# Substitutions in a minibinder against D-inositol 3-phosphate glycosyltransferase

The target is D-inositol 3-phosphate glycosyltransferase from Actinomycetes.

Target sequence: MKLTYLIYNAFGVGGTVRTVFNQANAMAERGHDVEIASMLRYHEEPPFDLDPRVTMTALVDNRSGSYVDWDRYDGPEDTSWHERFPAGVSKNADSRRRISAMIRFLRGLDDRIVIGTRPTINLIVAEYADPSLVRVVQEHAGLSTHKGEWRTAIDAAYIKMDALVCLTEADRAAYAEAFPEVRVERIPNALHSLDVPRSDLSRKQVVSAGRLDGNKGVDKLIAAFGQVVEAHPDWTLRIHGDGPELDALRKAVRTRHLYNHVFLMGSTRKLDEQLAKGSIFAMSSKSEGFGMVLLEAMNCGLPVVSFNCPVGPRELVTDGVDGLLVPELDVDALAQGLIRLIEDEELRRGFSRAALQKAAEYGPDIVTKTWEQLYEDLSSAK

Starting binder sequence: SLVKEAIDIMEYLYSEAGPNAVDDISEVAEEFISELEKRDLEKAEELKRKVKEFFKKYLPKYM

Predicted structure:
Amino acid sequence: MKLTYLIYNAFGVGGTVRTVFNQANAMAERGHDVEIASMLRYHEEPPFDLDPRVTMTALVDNRSGSYVDWDRYDGPEDTSWHERFPAGVSKNADSRRRISAMIRFLRGLDDRIVIGTRPTINLIVAEYADPSLVRVVQEHAGLSTHKGEWRTAIDAAYIKMDALVCLTEADRAAYAEAFPEVRVERIPNALHSLDVPRSDLSRKQVVSAGRLDGNKGVDKLIAAFGQVVEAHPDWTLRIHGDGPELDALRKAVRTRHLYNHVFLMGSTRKLDEQLAKGSIFAMSSKSEGFGMVLLEAMNCGLPVVSFNCPVGPRELVTDGVDGLLVPELDVDALAQGLIRLIEDEELRRGFSRAALQKAAEYGPDIVTKTWEQLYEDLSSAK
Amino acid sequence: SLVKEAIDIMEYLYSEAGPNAVDDISEVAEEFISELEKRDLEKAEELKRKVKEFFKKYLPKYM
Repeated sequence: MKLTYLIYNAFGVGGTVRTVFNQANAMAERGHDVEIASMLRYHEEPPFDLDPRVTMTALVDNRSGSYVDWDRYDGPEDTSWHERFPAGVSKNADSRRRISAMIRFLRGLDDRIVIGTRPTINLIVAEYADPSLVRVVQEHAGLSTHKGEWRTAIDAAYIKMDALVCLTEADRAAYAEAFPEVRVERIPNALHSLDVPRSDLSRKQVVSAGRLDGNKGVDKLIAAFGQVVEAHPDWTLRIHGDGPELDALRKAVRTRHLYNHVFLMGSTRKLDEQLAKGSIFAMSSKSEGFGMVLLEAMNCGLPVVSFNCPVGPRELVTDGVDGLLVPELDVDALAQGLIRLIEDEELRRGFSRAALQKAAEYGPDIVTKTWEQLYEDLSSAK
Repeated sequence: SLVKEAIDIMEYLYSEAGPNAVDDISEVAEEFISELEKRDLEKAEELKRKVKEFFKKYLPKYM
């Protein structure tokens, strides 16, 4: 099959870029003709490895830092579209140039599947891609995120698409209710590999990982671990990551006298190896769109204790089977969940086996075959 | 100006997807700050301050 993934900036970092690169690489390995079209280019090299069989095209190349150095898809401003789109899309000449470049690119496509990876791209595809193309929405955001004129535009555009794909069942149900005449599917993000180091659960160590920002709530995890140490002073907490809260978190560790039990490890290139050294994974996030780190921990055989925050933990963790979901932002409940797994080795080992089984459902082969089957179904229906 | 263009792009990304655009918003901010640091340090510092104000207003959870 011929596949074209449309990204805002394939040369930047982010979860969407990582996911699309993994999908593109997996489809190329299966023998498909795969292209990534990036609306923008700011860097010489993409941040993630790309299979050499995947074609990369930049529509607007800004590497010189000059907006006068445009590629072949730049040209005369097309003003016919900007009254149909939310006002933020057409705010300035550079935004209008990028949209016009995408429109010109789409007009040159034939006999393929086009995958839009964000609302603006999906609006352009719905309006300007040839209806004979297979047109797929890959949504990374829940429906409630889309408000006002964006929601109005999405309601008018997404009804024209051949499929809508969401990360979670909660999002699938919401989009399916809003778009009853469109094929709406849940296809989760895949693990990179199922072949990772596995914990033997021998170390008295809780592990957490993520960006150190206010959303990750690591301050609440440190507070909860203060209670854990009172009951089980032989256990430690290792926190992998970096971010704007690092200095405040260092102060919290010092103020709580936890500097012999709680360690801020910084970033790691070998997260799987660090996870496999632990016995319990903890997540204190206020919200998670999907929560890949939960799956990565489960794939190392770690039982999970997480706040039951929207949306990812509710999708990925089965409470009392492969981990514990505790009330949102409840420090005492988080501490009690950790203590429960610390004190009951049989429960911890049972959750570990169930976590491995859960992670296997998100293996790259299973998820790729699900995408491949969707694309085959859609191509046969045209 | 590059400062205005960076902020306009960040506002567009936020209007489209809200907090789900945080990675893309951060990337734009880093790109424009890096470019300004090569050209005009005073404008680079102005953009850093405006990015901080943007996150405080729209993305406080990610500060």

All structures and binding changes below are computational predictions, not measurements.

## Isoleucine 9 to glutamate

Following substitution of isoleucine 9 to glutamate, the complex shows greatly improved predicted binding over the starting design. Ile9, in the binder's first helix, only grazes target Tyr8, Tyr42 and Arg98. Glutamate hydrogen-bonds to Tyr8 and forms a salt bridge with Arg98, suggesting that this site rewards a complementary charge. This mutant becomes the reference, the best design so far, on which further substitutions are made.

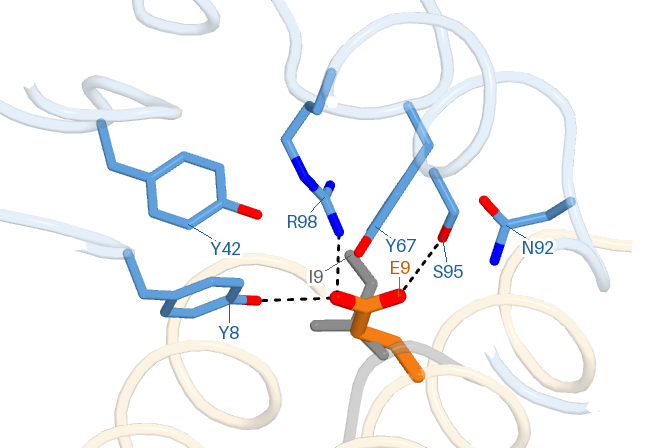
Isoleucine 9 (gray) to glutamate (orange), with target residues in blue, including Tyr8, Tyr42 and Arg98. The close-ups each come from a single predicted structure, whose polar contacts are dashed; only those that persist from model to model count as bonds in the text.

## Glutamate 16 to histidine

Changing glutamate 16 to histidine sends predicted affinity sharply down. In the first helix, Glu16 lies against target Arg118, Pro119 and Trp150, pairs its charge with Arg118, and hydrogen-bonds to the backbone and side chain of Thr120. With histidine, the binder adopts a different pose, touching target Pro119, Thr145, His146 and Trp150. A hydrogen bond to His146 apparently cannot replace the carboxylate's interactions.

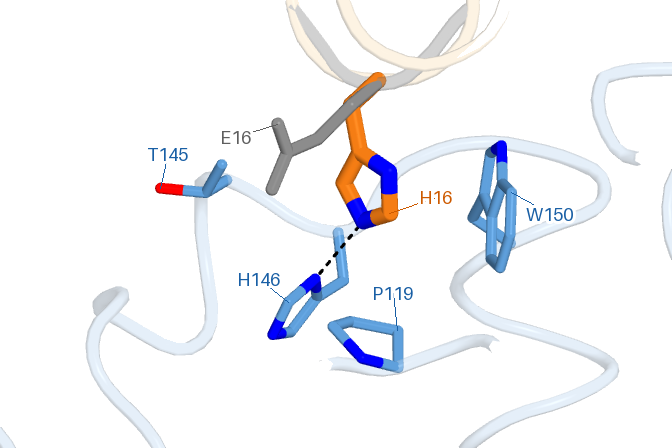
Glutamate 16 to histidine, with the old binder overlaid on the new pose beside target Pro119, Thr145, His146 and Trp150.

## Glutamate 16 to isoleucine

For glutamate 16 to isoleucine, modelled binding deteriorates relative to the reference. Isoleucine still rests against target Trp150 but has no polar group for Arg118 or Thr120. The pose shifts, and binder Glu9 loses its bonds to target Tyr8 and Arg98. New contacts, including a salt bridge from binder Glu5 to Arg98, do not appear to compensate.

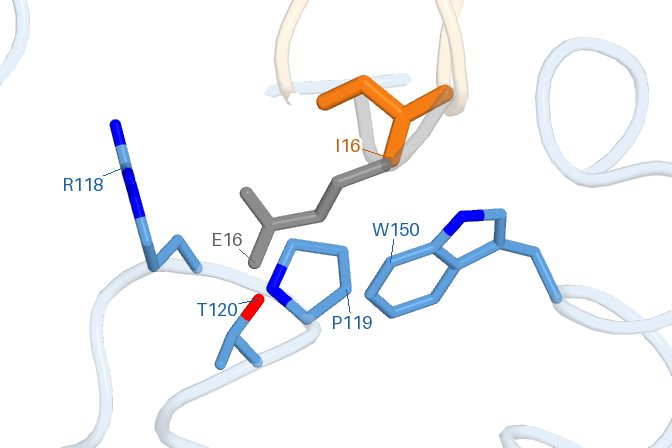
Glutamate 16 to isoleucine, with target Arg118, Pro119, Thr120 and Trp150.

## Glutamate 16 to alanine

Against the reference, the glutamate 16 to alanine mutant loses heavily on predicted affinity. Alanine retains only the contact with target Trp150, and the binder sits differently. All three replacements disturb the pose, which suggests that the carboxylate holds the helix in place. Glu16 is retained.

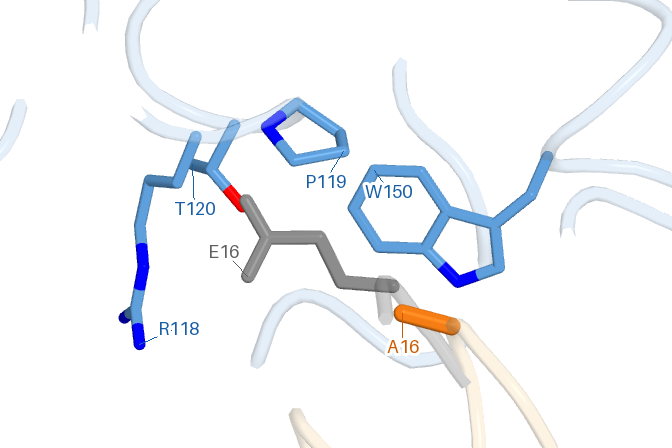
Glutamate 16 to alanine, with target Arg118, Pro119, Thr120 and Trp150.

## Glutamate 9 to arginine

With glutamate 9 changed to arginine, computed binding appears greatly diminished. Glu9 engages target Tyr8 and Arg98, but the mutant cannot be placed reliably, so its contacts are unknown. Repulsion from Arg98 is a plausible cause, consistent with glutamate also outperforming neutral isoleucine here. The reference keeps Glu9.

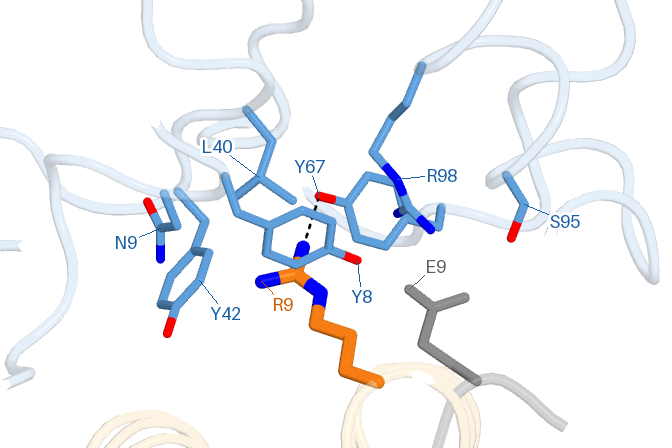
Glutamate 9 to arginine, with target residues including Tyr8, Tyr42 and Arg98.

## Glutamate 27 to asparagine

The predicted effect of changing glutamate 27 to asparagine is to improve binding. Both residues, in the binder's second helix, lie against target Gly12. Asparagine exchanges a hydrogen bond to target His43 for one to the Val13 backbone, while binder Asn20 gains one to the backbone of target His140. The loop around Gly12 may prefer a side chain that can donate hydrogen bonds and carries no negative charge. This mutant becomes the reference.

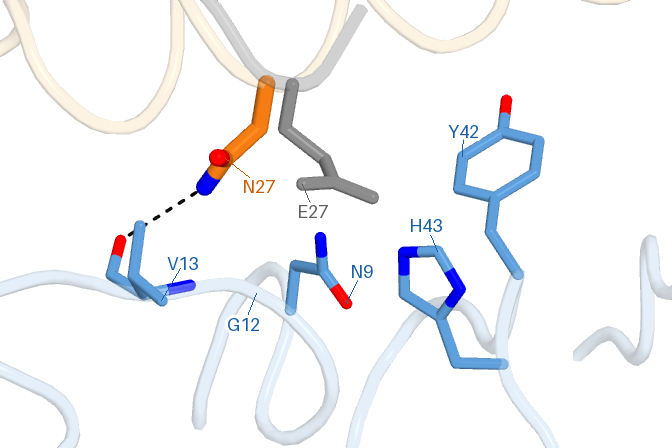
Glutamate 27 to asparagine, with target residues including Gly12, Val13 and His43.

## Lysine 61 to glutamine

After substitution of lysine 61 to glutamine, the complex shows essentially unchanged predicted binding. In the binder's C-terminal loop, both residues make backbone-to-backbone hydrogen bonds with target Gly214 and Asn215 and rest against Asn215. Lysine's hydrogen bond to target Ser287 is lost and seems to contribute little. The substitution is not carried forward.

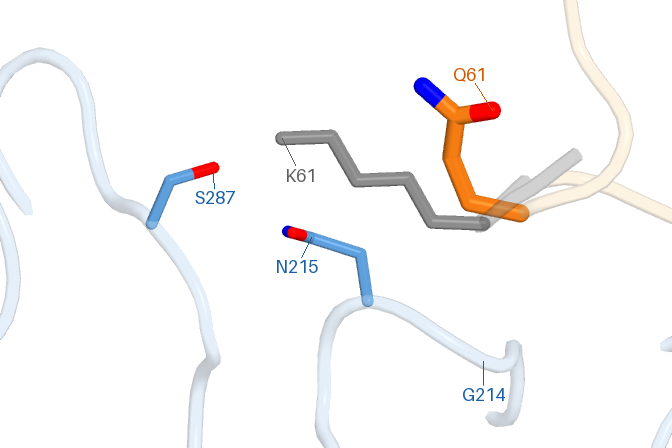
Lysine 61 to glutamine, with target Gly214, Asn215 and Ser287.

## Serine 15 to glutamate

Changing serine 15 to glutamate leaves predicted affinity roughly flat. Ser15, in the first helix, hydrogen-bonds to target Trp150 through both its backbone and its side chain. Glutamate only brushes target Gly88, Lys91 and Trp150, forming no salt bridge with the lysine. The reference keeps Ser15.

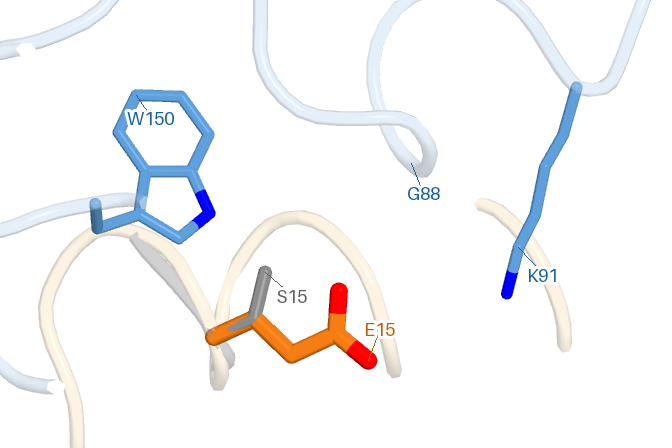
Serine 15 to glutamate, with target Gly88, Lys91 and Trp150.

## Serine 15 to alanine

For serine 15 to alanine, modelled binding stays near that of the reference. Alanine lacks the hydroxyl and makes only slight contact with target Trp150. Two unlike replacements give up serine's hydrogen bonds at no clear cost, so those bonds are probably dispensable. Ser15 nevertheless remains.

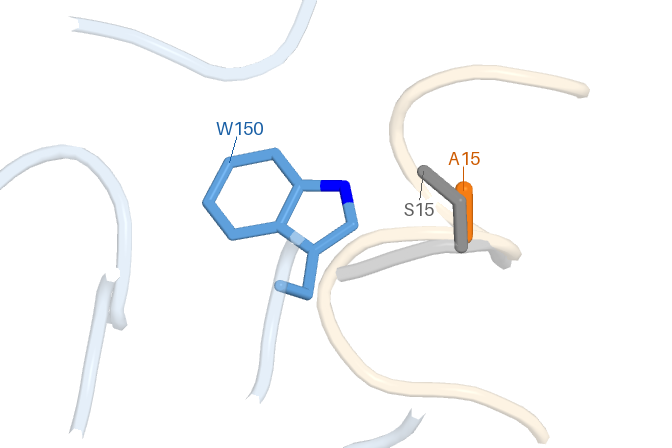
Serine 15 to alanine, with target Trp150.

## Glutamate 31 to histidine and lysine 61 to aspartate

Against the reference, the mutant combining glutamate 31 to histidine and lysine 61 to aspartate wins on predicted affinity. In the second helix, His31 keeps the contact with target Tyr42 and trades a hydrogen bond to His43 for packing and a hydrogen bond with Tyr67. Binder Val28 also settles against Tyr42.

Asp61 preserves the loop's backbone bonds and replaces the hydrogen bond to target Ser287 with a salt bridge to Lys286. A ring beside two tyrosines and an acid beside a lysine are both reasonable matches, but neither substitution is tested alone. Both enter the new reference.

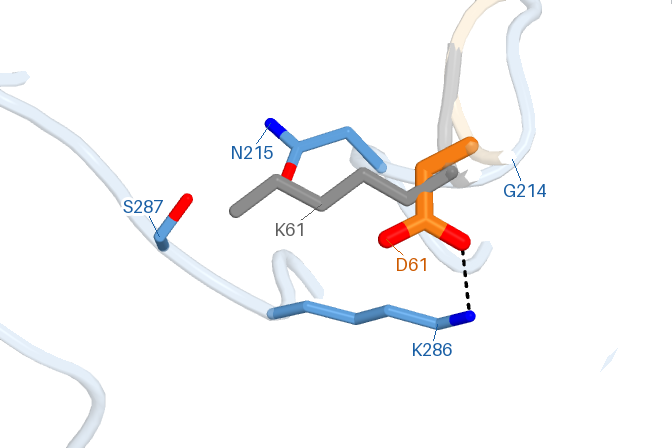
Lysine 61 to aspartate, with target Gly214, Asn215, Lys286 and Ser287.

## Glutamate 5 to aspartate and leucine 13 to glutamate

In the presence of glutamate 5 to aspartate and leucine 13 to glutamate, both in the first helix, computed binding appears diminished. Glu5 lies against target Trp70 and Asn92, whereas the shorter aspartate scarcely reaches Asn92. Glu13 keeps leucine's contact with target Tyr8, adding a hydrogen bond to it and a salt bridge to Arg118.

Binder Tyr12 also gains a hydrogen bond to Arg118, but Asp23, Asp24 and Val28 lose their respective contacts with target Gly15, Tyr8 and Tyr42. Lost packing or crowding of acids around Arg118 could outweigh the new bonds, although the two substitutions cannot be separated. Neither is kept.

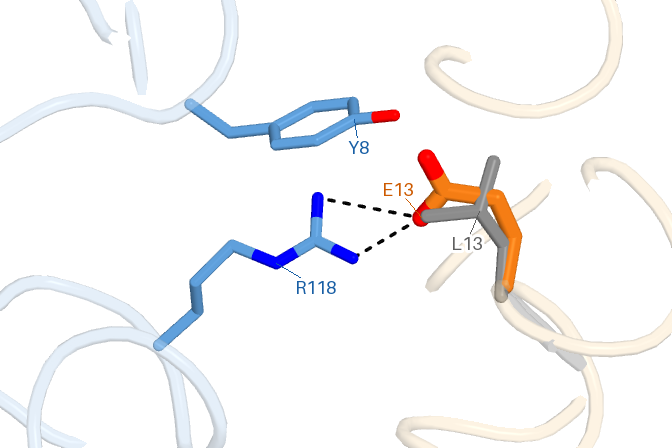
Leucine 13 to glutamate, with target Tyr8 and Arg118.

## Asparagine 27 to arginine and arginine 49 to lysine

Together, asparagine 27 to arginine and arginine 49 to lysine do essentially nothing to predicted binding. Arg27, also a hydrogen-bond donor, reproduces asparagine's contacts with target Gly12 and the Val13 backbone. Position 49, in the binder's third helix, has no consistent target contact with either residue. The reference is unchanged.

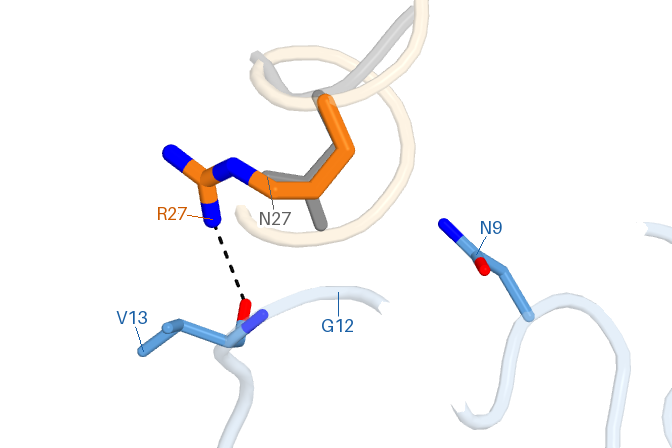
Asparagine 27 to arginine, with target Asn9, Gly12 and Val13.

## Aspartate 61 to threonine

Following substitution of aspartate 61 to threonine, the complex shows about the same predicted binding. The backbone bonds to target Gly214 and Asn215 persist, while the Lys286 salt bridge disappears, as does the packing of binder His31 against target Tyr67. The salt bridge therefore seems inessential, though Asp61 stays in the reference.

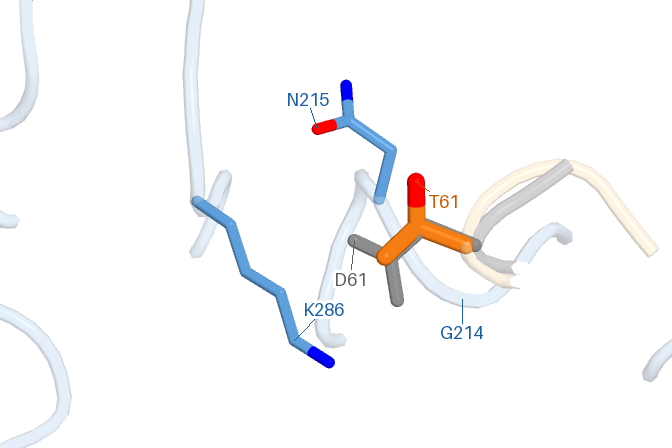
Aspartate 61 to threonine, with target Gly214, Asn215 and Lys286.

## Valine 3 to isoleucine and tyrosine 12 to leucine

Changing valine 3 to isoleucine and tyrosine 12 to leucine leaves computed affinity about level. Both lie in the first helix, where position 3 makes no lasting target contact. Leu12 keeps tyrosine's contacts with target Gly88 and Val89 but loses those with Thr120 and Trp150. Binder Ser15 also loses its backbone bond to Trp150, and binder His31 its packing against target Tyr67. The contacts do not explain why these losses cost so little. Neither substitution is retained.

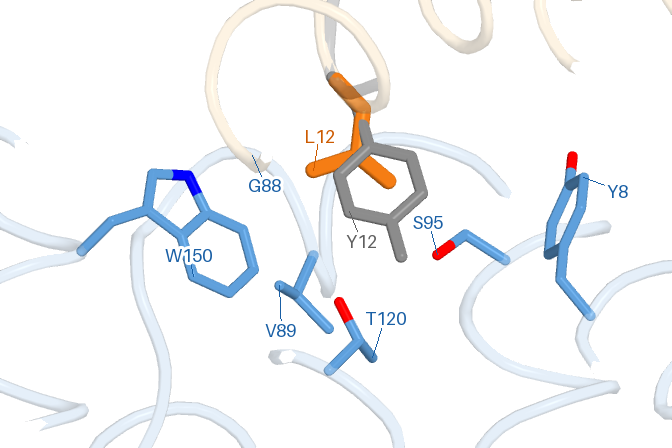
Tyrosine 12 to leucine, with target residues including Gly88, Val89, Thr120 and Trp150.

## Phenylalanine 32 to tyrosine

For phenylalanine 32 to tyrosine, modelled binding is largely unchanged relative to the reference. Either ring on the second helix lies against target Tyr67, and the added hydroxyl finds no bonding partner on the target. Binder His31 again loses its packing against Tyr67 without evident penalty. Phe32 remains.

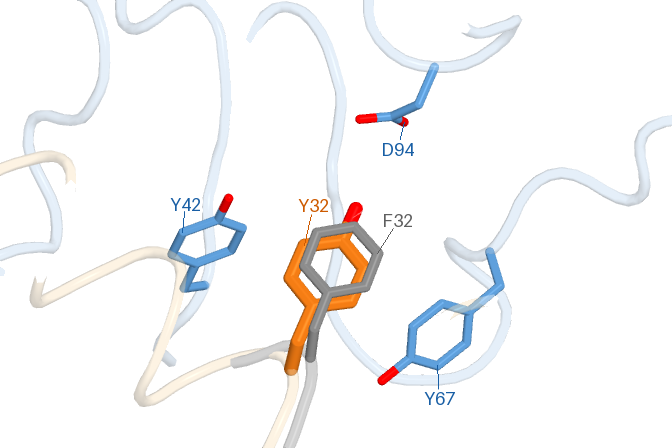
Phenylalanine 32 to tyrosine, with target Tyr42, Tyr67 and Asp94.

## Final design and target preferences

The best design combines isoleucine 9 to glutamate, glutamate 27 to asparagine, glutamate 31 to histidine and lysine 61 to aspartate. It is predicted to bind far better than the starting design, with a confidently modelled interface.

Final binder sequence: SLVKEAIDEMEYLYSEAGPNAVDDISNVAEHFISELEKRDLEKAEELKRKVKEFFKKYLPDYM

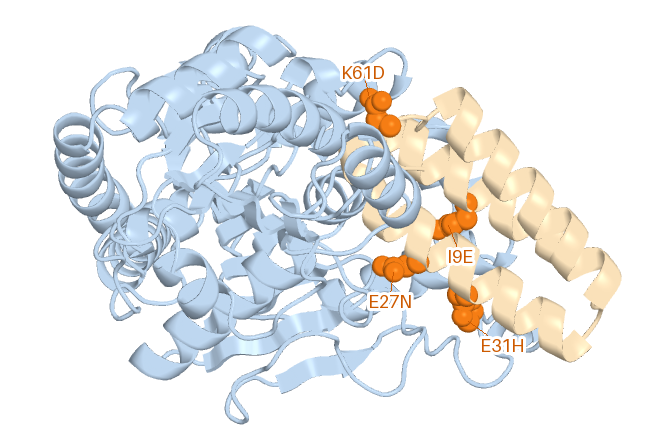
The final complex, with the target in pale blue, the binder in pale orange and side chains that differ from the start as orange spheres.

The predictions most strongly favor glutamates at binder positions 9 and 16, each pairing with a target arginine (Arg98 and Arg118) while hydrogen-bonding to a neighbor (Tyr8 and Thr120). On the second helix, they favor asparagine or arginine over glutamate at position 27. His31 beside target Tyr42 and Tyr67 is favored in combination with Asp61, although position 61 keeps its backbone bonds with every side chain tested and accepts threonine about equally. Binder position 15 is permissive, position 12 tolerates leucine, and position 32 accepts phenylalanine or tyrosine.

The predictions argue against arginine at position 9, against replacing Glu16, and against shortening Glu5 while making Leu13 acidic, even though that pairing adds a salt bridge.